User: I want to learn what makes a nanobody better against one particular target, a nuclear transport factor 2 family protein from Pseudomonadota. The two starting chains are these.
Target sequence: MPINVLAVAEQFSAAITSLDADAVAQLYTDDLVVQSNASNDTQTKDQNIAMLRVIFGIESEHGYHDIERIPTPDGFVQIHTFKPVFTDGSSGGEARVCMVAQVRDGKICRLREFLDGAQVGVFWSRVAEASKSA
Starting nanobody: QVQLQESGGGLVQPGGSLRLSCAASGSKSMYSPTGWYRQTPGNQRELVATISSDGRIKYADSLKGRFTISRENAENTVYLQMNSLKPEDTAIYYCKYEVLRFTGVIEDYWGQGTQVTVSS

In silico complex, binder last:
Amino acid sequence: MPINVLAVAEQFSAAITSLDADAVAQLYTDDLVVQSNASNDTQTKDQNIAMLRVIFGIESEHGYHDIERIPTPDGFVQIHTFKPVFTDGSSGGEARVCMVAQVRDGKICRLREFLDGAQVGVFWSRVAEASKSA
Amino acid sequence: QVQLQESGGGLVQPGGSLRLSCAASGSKSMYSPTGWYRQTPGNQRELVATISSDGRIKYADSLKGRFTISRENAENTVYLQMNSLKPEDTAIYYCKYEVLRFTGVIEDYWGQGTQVTVSS
Repeated sequence: MPINVLAVAEQFSAAITSLDADAVAQLYTDDLVVQSNASNDTQTKDQNIAMLRVIFGIESEHGYHDIERIPTPDGFVQIHTFKPVFTDGSSGGEARVCMVAQVRDGKICRLREFLDGAQVGVFWSRVAEASKSA
Repeated sequence: QVQLQESGGGLVQPGGSLRLSCAASGSKSMYSPTGWYRQTPGNQRELVATISSDGRIKYADSLKGRFTISRENAENTVYLQMNSLKPEDTAIYYCKYEVLRFTGVIEDYWGQGTQVTVSS
């Protein structure tokens, strides 16, 4: 019986857009690996959650819009528009994002993100500034 | 790897102008050029100008009005326009670039420096 991977995708997006890092953490396996086409680094679960706490601390809205989901044999692909808004009301940019997720035992064990990083340079600069203060 | 390409230094007469540029290449979305510093012999590196991600600018008080910092996000480049140059502006000028690694680590990168010499 296949796991309902689209339910996992919905729970993940709901946790993210609720700015709830603890809820996101419950949707990850302990051995999670996160990758982005904008970096040669990877993230562990703890590194991802730590970064999300910084991000959620400066956002009023994470801003997933126009969500499309495609189930795969071991996970899902989610395409969405990312439009973050900071607590001061300013925009963090806008990018079309493709996420490719692998799911194991009802949790995300691998997440690969693909986007045009130039469209969210302001967002990452604000996160970097906030990370120095944390 | 981040590659920093500084240009625009050189020899100029008092009252002259120079435009420094610093371009970062390599990884695209997580690098933020932050500003310019300078160093004279026997002294510590001092702030010249910074520009934040939201466009907030800070200048060293003694340089306000003569120097202008700007950035070009599409080219990932920061500029320093230096006008009305004086002999005391003679220094090695360094750009600084901050990187938020995907791991969450903040790293500072410095250019190798470009010499500005103001003499008659």
How does the starting design sit, and what kind of evidence do we have?

Expert: Every structure and every effect we discuss is computed by a model, not measured, so whether any of these designs really binds is unknown. In the modelled complex, all three binder loops touch the target. CDR3 does most of the work. The binder's F102 lies against the target's V34, Q35 and S36 on a strand and S39, D41, T42 and Q43 in the loop that follows. Next to it, R101 forms a salt bridge with the target's D41. L100 packs among the target's M51, W124, V127 and A128, while I106 rests on A128 and K132, and E98 pairs with K132. From CDR2, R56 forms a salt bridge with the target's E129, and S53 hydrogen-bonds to that same residue. CDR1 adds M30 against W124 and S32 bonded to S125. This design is our first reference.

User: Step 1 is S27M, in CDR1. What does a longer, greasier side chain do there?

Expert: It is expected to make almost no difference, so the reference stays as it is. S27 only grazes the target's A38, and M27 finds no lasting contact of its own. The likely reason is that this position sits at the margin of the interface, where extra length has nothing to grip.

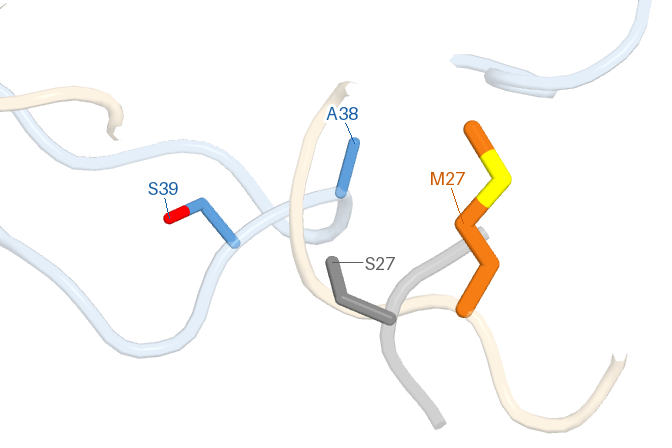
S27M in close-up, with the target's A38 and S39. Each close-up shows one of several predicted models, with close polar atoms joined by dashes; the text goes by what most predictions agree on, which may be fewer bonds.

User: Step 2 is R101G, in CDR3. That swaps a long, charged side chain for none at all.

Expert: This substitution is expected to hurt badly, and the reference is unchanged. R101 holds the target's D41 through a salt bridge. With G101 the model no longer settles on a dependable placement for the complex, so its new contacts can't be read. Glycine has no charge to offer D41, which probably accounts for much of the loss.

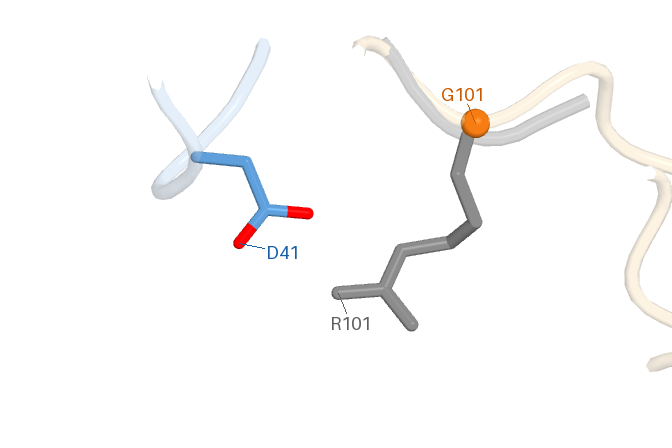
R101G in close-up, with the target's D41.

User: Step 3 is I106T, near the end of CDR3. It trades a greasy side chain for a smaller, more polar one.

Expert: Little change is expected, and the reference stays. Both I106 and T106 pack on the target's A128 and K132. Since one of those neighbours is small and the other is a charged lysine, the spot may not demand a strongly hydrophobic partner.

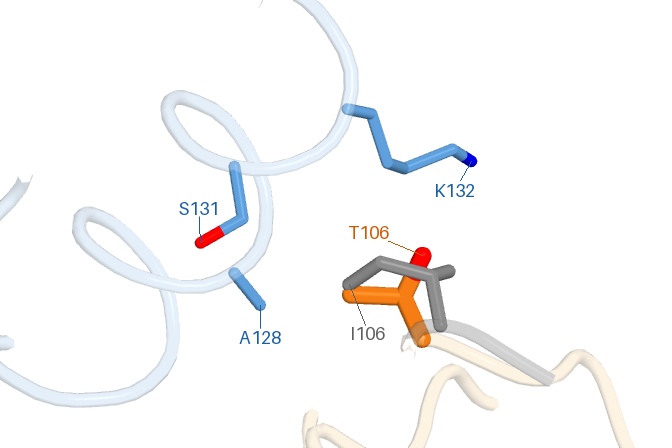
I106T in close-up, with the target's A128, S131 and K132.

User: Step 4 is S53M, in CDR2. Here S53 has hydrogen bonds to lose.

Expert: Even so, S53M is expected to help, and it becomes the new reference. S53 packs on the target's S125 and bonds to E129 through both its side chain and its backbone. M53 gives all of that up and packs on G121 and V122 instead. Around it, the binder's Y31 gains contact with G121 and D54 with V122, although R56 now lies near the target's R126, a like charge. The added hydrophobic contact plausibly outweighs the lost bonds.

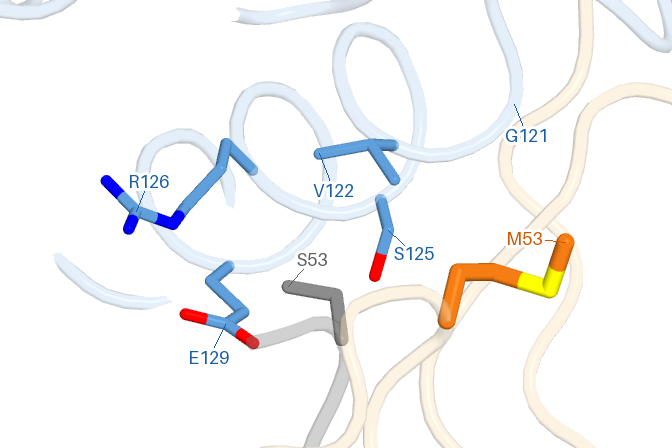
S53M in close-up, with the target's G121, V122, S125, R126 and E129.

User: Step 5 makes two substitutions at once: P33K in CDR1 and F102Y in CDR3. What happens to the pair?

Expert: Together they are expected to help, and the reference now carries both. P33 packs on the target's E129, whereas K33 sits near K132, a like charge that offers no obvious benefit. Y102 keeps every contact F102 has, including backbone hydrogen bonds to D41 and Q43. Elsewhere, the binder's K28 gains a backbone-to-backbone hydrogen bond with the target's N40, Y31 moves from G121 onto S125 and A128, M53 loses its contact with G121, and R56 is no longer crowded by R126. Because the two arrive together, neither can be given the credit.

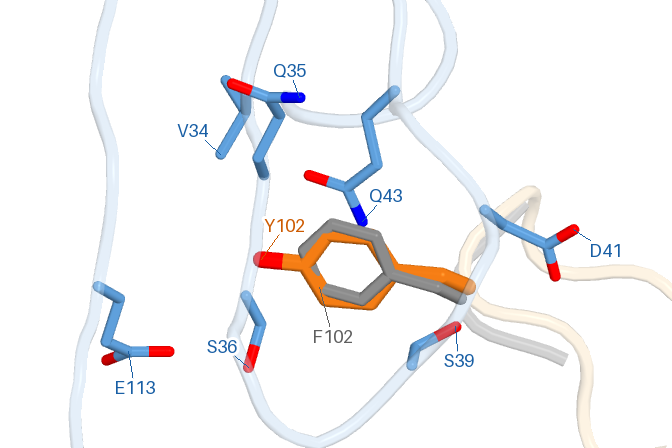
F102Y, one of the two substitutions in this step, in close-up with the target's V34, Q35, S36, S39, D41, Q43 and E113.

User: Step 6 is K28R, in CDR1. The positive charge is kept, so is this a safe swap?

Expert: No, it is expected to hurt, and K28 stays in the reference. R28 still hydrogen-bonds to the backbone of the target's N37 and packs on A38 and S39, and it adds contact with N40. What disappears is the backbone-to-backbone bond with N40, along with Y31's packing on W124, S125 and A128. The bulkier arginine may shift CDR1 slightly; matching the charge is evidently not enough.

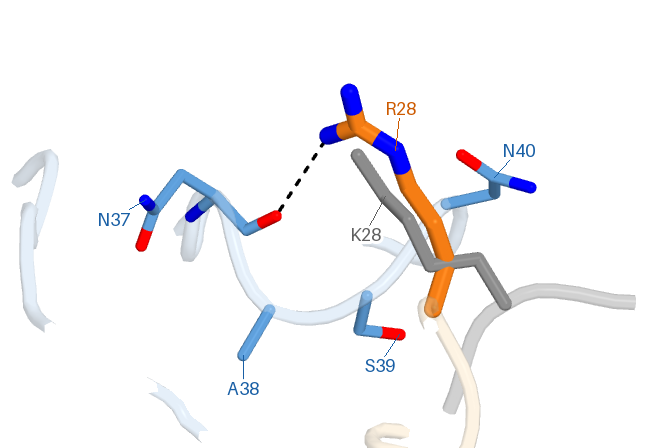
K28R in close-up, with the target's N37, A38, S39 and N40.

User: Step 7 is T103S, in CDR3, which removes a single methyl group.

Expert: The design is expected to perform about as before, so the reference keeps T103. Either residue packs on the target's Q47. Threonine and serine are both small and carry a hydroxyl, which fits the flat result.

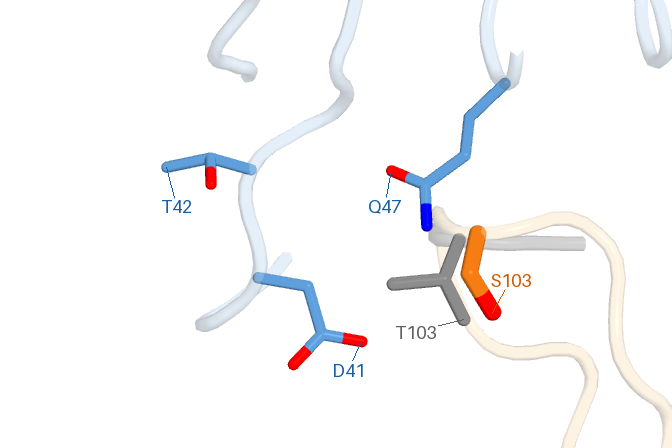
T103S in close-up, with the target's D41, T42 and Q47.

User: Step 8 is Y31W, in CDR1, one aromatic for a larger one.

Expert: Neither gain nor harm of any note is expected, and Y31 remains. W31 packs on the same target residues, W124, S125 and A128, and adds a hydrogen bond to S125, while the binder's D54 loses its contact with V122. A broad aromatic ring seems to be what the spot uses, and both residues supply one.

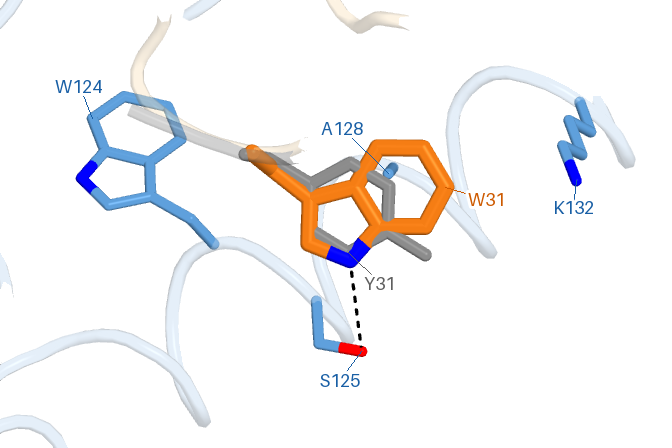
Y31W in close-up, with the target's W124, S125, A128 and K132.

User: Step 9 is G104S, in CDR3. It adds a small side chain where there was none.

Expert: That is expected to hurt, so G104 stays. Glycine barely meets the target's M51, and S104 packs on it, so the contacts alone would not predict a loss. One possible reason is that glycine gives the loop a flexibility that serine restricts.

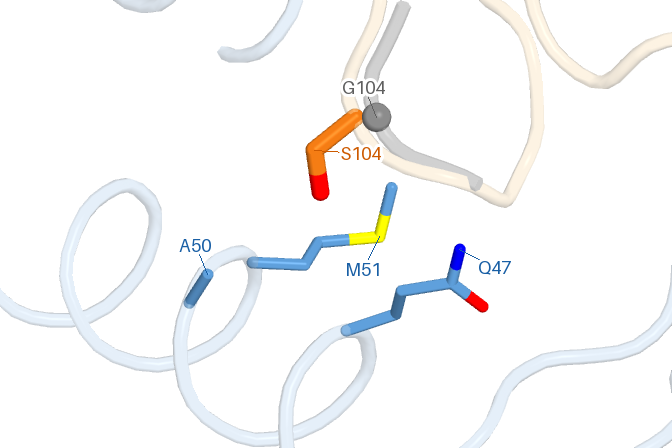
G104S in close-up, with the target's Q47, A50 and M51.

User: Step 10 is M53S, which puts serine back at the CDR2 position changed in step 4.

Expert: It is expected to help, and the reference now has S53 again. Since step 5, M53 has had no lasting contact with the target, and S53 has none either; the only listed change is that D54 loses its packing on V122. The contacts therefore don't explain the gain. A methionine without a partner may simply be a poor use of a hydrophobic side chain, which would also fit its benefit in step 4, when it did have one.

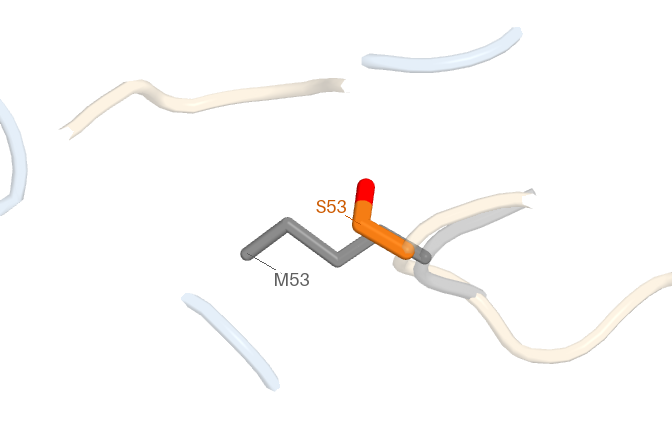
M53S in close-up, with no target residue near enough to be drawn.

User: Step 11 is K28Y, back in CDR1. Can an aromatic ring replace the lysine?

Expert: The swap is expected to hurt, and the reference keeps K28. Lysine's side chain bonds to the backbone of the target's N37 and packs on A38 and S39, while its own backbone bonds to S39 and N40. Y28 packs on S39 and N40 but has none of those hydrogen bonds. Their loss is the likeliest cause, despite new contacts from L100 to V127 and from T103 to D41.

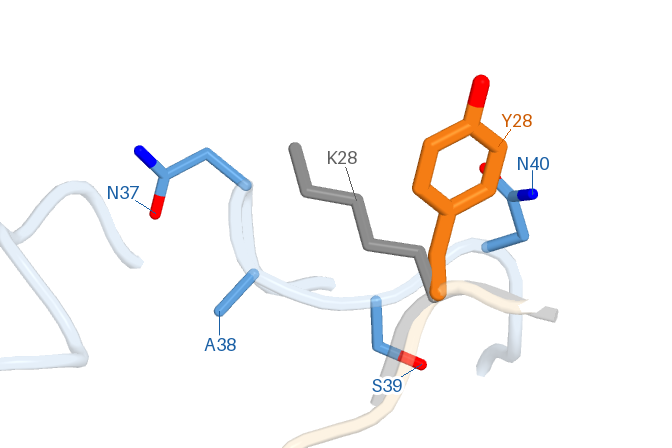
K28Y in close-up, with the target's N37, A38, S39 and N40.

User: Step 12 is K28G, which removes the side chain altogether.

Expert: This one is also expected to hurt, leaving the reference unchanged. G28 only brushes the target's S39, N40 and D41, and the hydrogen bonds to N37, S39 and N40 are gone. L100 and T103 gain the same contacts as in step 11, again without making up for it. Across R28, Y28 and G28, the shared loss is the backbone bond with N40.

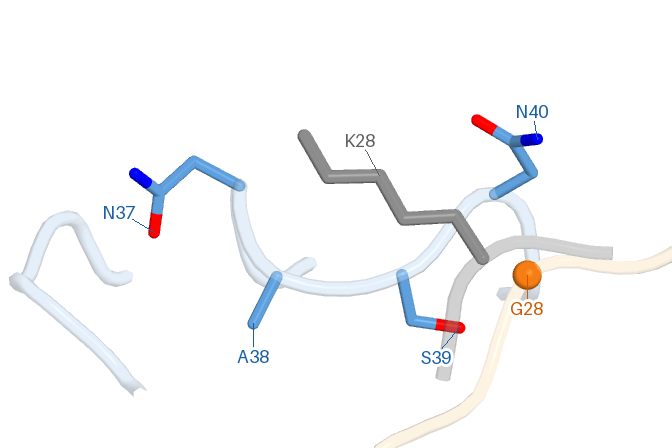
K28G in close-up, with the target's N37, A38, S39 and N40.

User: Step 13 repeats T103S, this time with S53 in the reference.

Expert: The answer is the same: no real change is expected, and T103 stays. S103 still packs on the target's Q47, and the one listed loss is M30's contact with A38. The small hydroxyl side chains again look interchangeable.

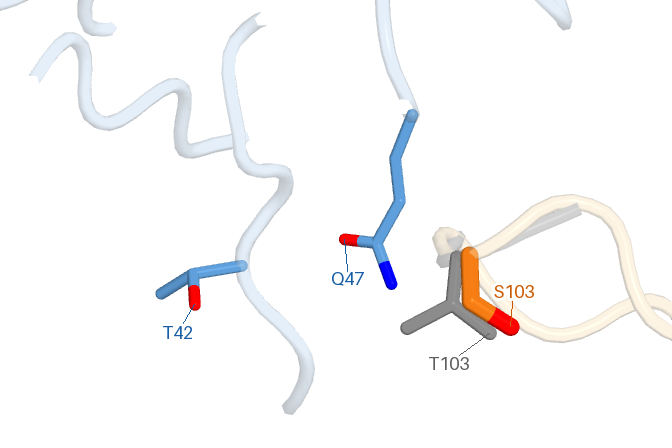
T103S in close-up on the later reference, with the target's T42 and Q47.

User: Step 14 is S52A, in CDR2, which takes away a hydroxyl.

Expert: It is expected to be neutral, and the reference holds. Neither S52 nor A52 keeps any lasting contact with the target, so there is little here for the change to disturb.

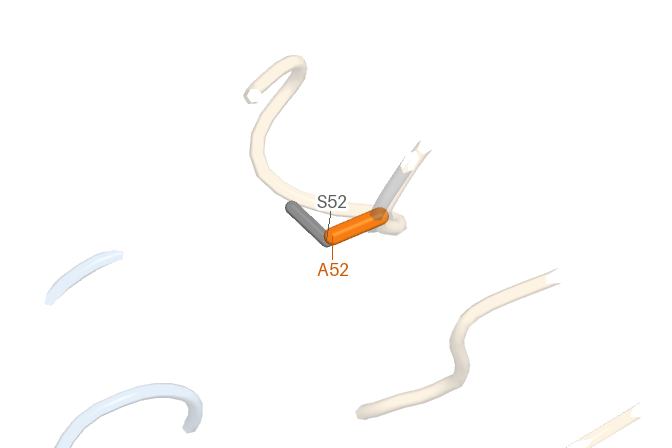
S52A in close-up, with no target residue near enough to be drawn.

User: Step 15 is I106M, at the CDR3 position where threonine was tried in step 3.

Expert: Again the prediction barely moves, so I106 stays. Isoleucine and methionine both pack on the target's A128, S131 and K132. With threonine also tolerated, the position appears to accept side chains of differing shape and polarity.

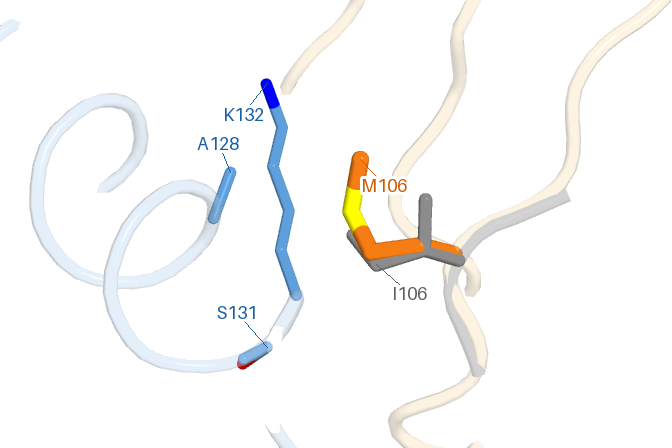
I106M in close-up, with the target's A128, S131 and K132.

User: Step 16 is D54W, in CDR2, a small acid replaced by a large aromatic.

Expert: D54W is expected to hurt, and the reference keeps D54. That is surprising from the contacts: D54 packs only on the target's G121, whereas W54 packs on G121, V122 and S125 and hydrogen-bonds to the backbone of G121. The listed contacts don't explain the loss. More touching is not always better.

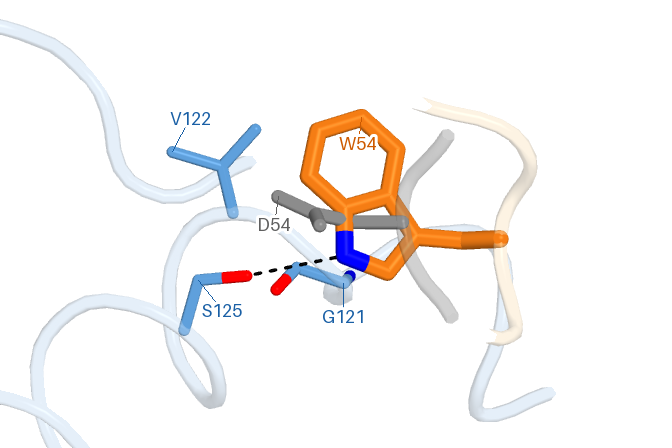
D54W in close-up, with the target's G121, V122 and S125.

User: Step 17 is R101N, at the CDR3 position where glycine was tried in step 2. Asparagine is at least polar.

Expert: Polarity doesn't rescue it: R101N is expected to hurt badly, and the reference stands. The salt bridge to the target's D41 is lost, N101 only grazes D41 and M51, and Y102 loses its backbone bond to D41. Asparagine is shorter than arginine and uncharged, so it can't replace that pairing.

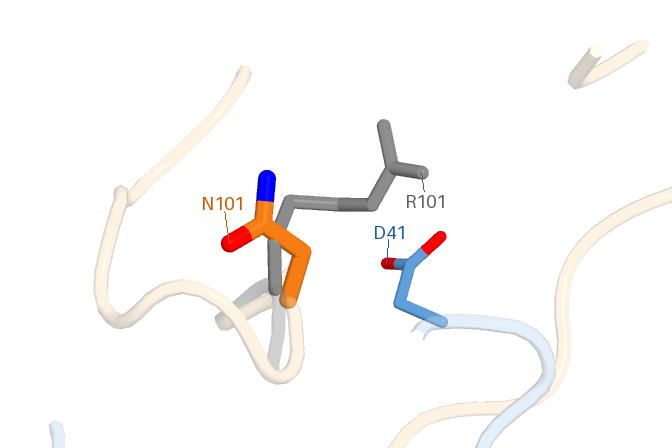
R101N in close-up, with the target's D41.

User: That is the last step. Which design is best, and what does this target want from a binder?

Expert: The best is the reference set at step 10. Since S53 has returned, it differs from the starting design only by P33K and F102Y, and it is predicted to be far better than that start.
Final design: QVQLQESGGGLVQPGGSLRLSCAASGSKSMYSKTGWYRQTPGNQRELVATISSDGRIKYADSLKGRFTISRENAENTVYLQMNSLKPEDTAIYYCKYEVLRYTGVIEDYWGQGTQVTVSS

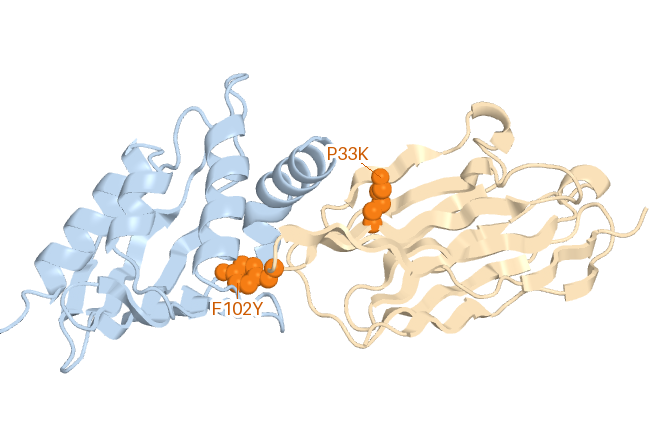
The whole final complex, with the target in pale blue, the binder in pale orange and the side chains that differ from the start as orange spheres.

User: And the lessons to carry away?

Expert: The predictions favor a binder that grips the target's N37 to Q43 loop with charge and hydrogen bonds. Position 101 needs arginine to pair with D41, since both uncharged replacements are expected to hurt badly. Position 28 favors lysine; arginine, tyrosine and glycine all fall short. Position 102 carries a large aromatic ring across the strand and loop, and tyrosine is favored alongside K33, though neither was tested alone.

On the helical side, position 31 suits a broad aromatic, tyrosine or tryptophan, against W124, S125 and A128. L100 supplies hydrophobic packing on W124 and A128, while R56 and E98 pair with E129 and K132; these three look sensible to keep, but no substitution tests them.

Positions 27, 52, 103 and 106 tolerate the changes tried. Position 53 depends on its surroundings: methionine is favored while it has a partner, serine once it doesn't. What to avoid is losing the charge at 101, adding a side chain at G104, or placing tryptophan at 54 just because it touches more.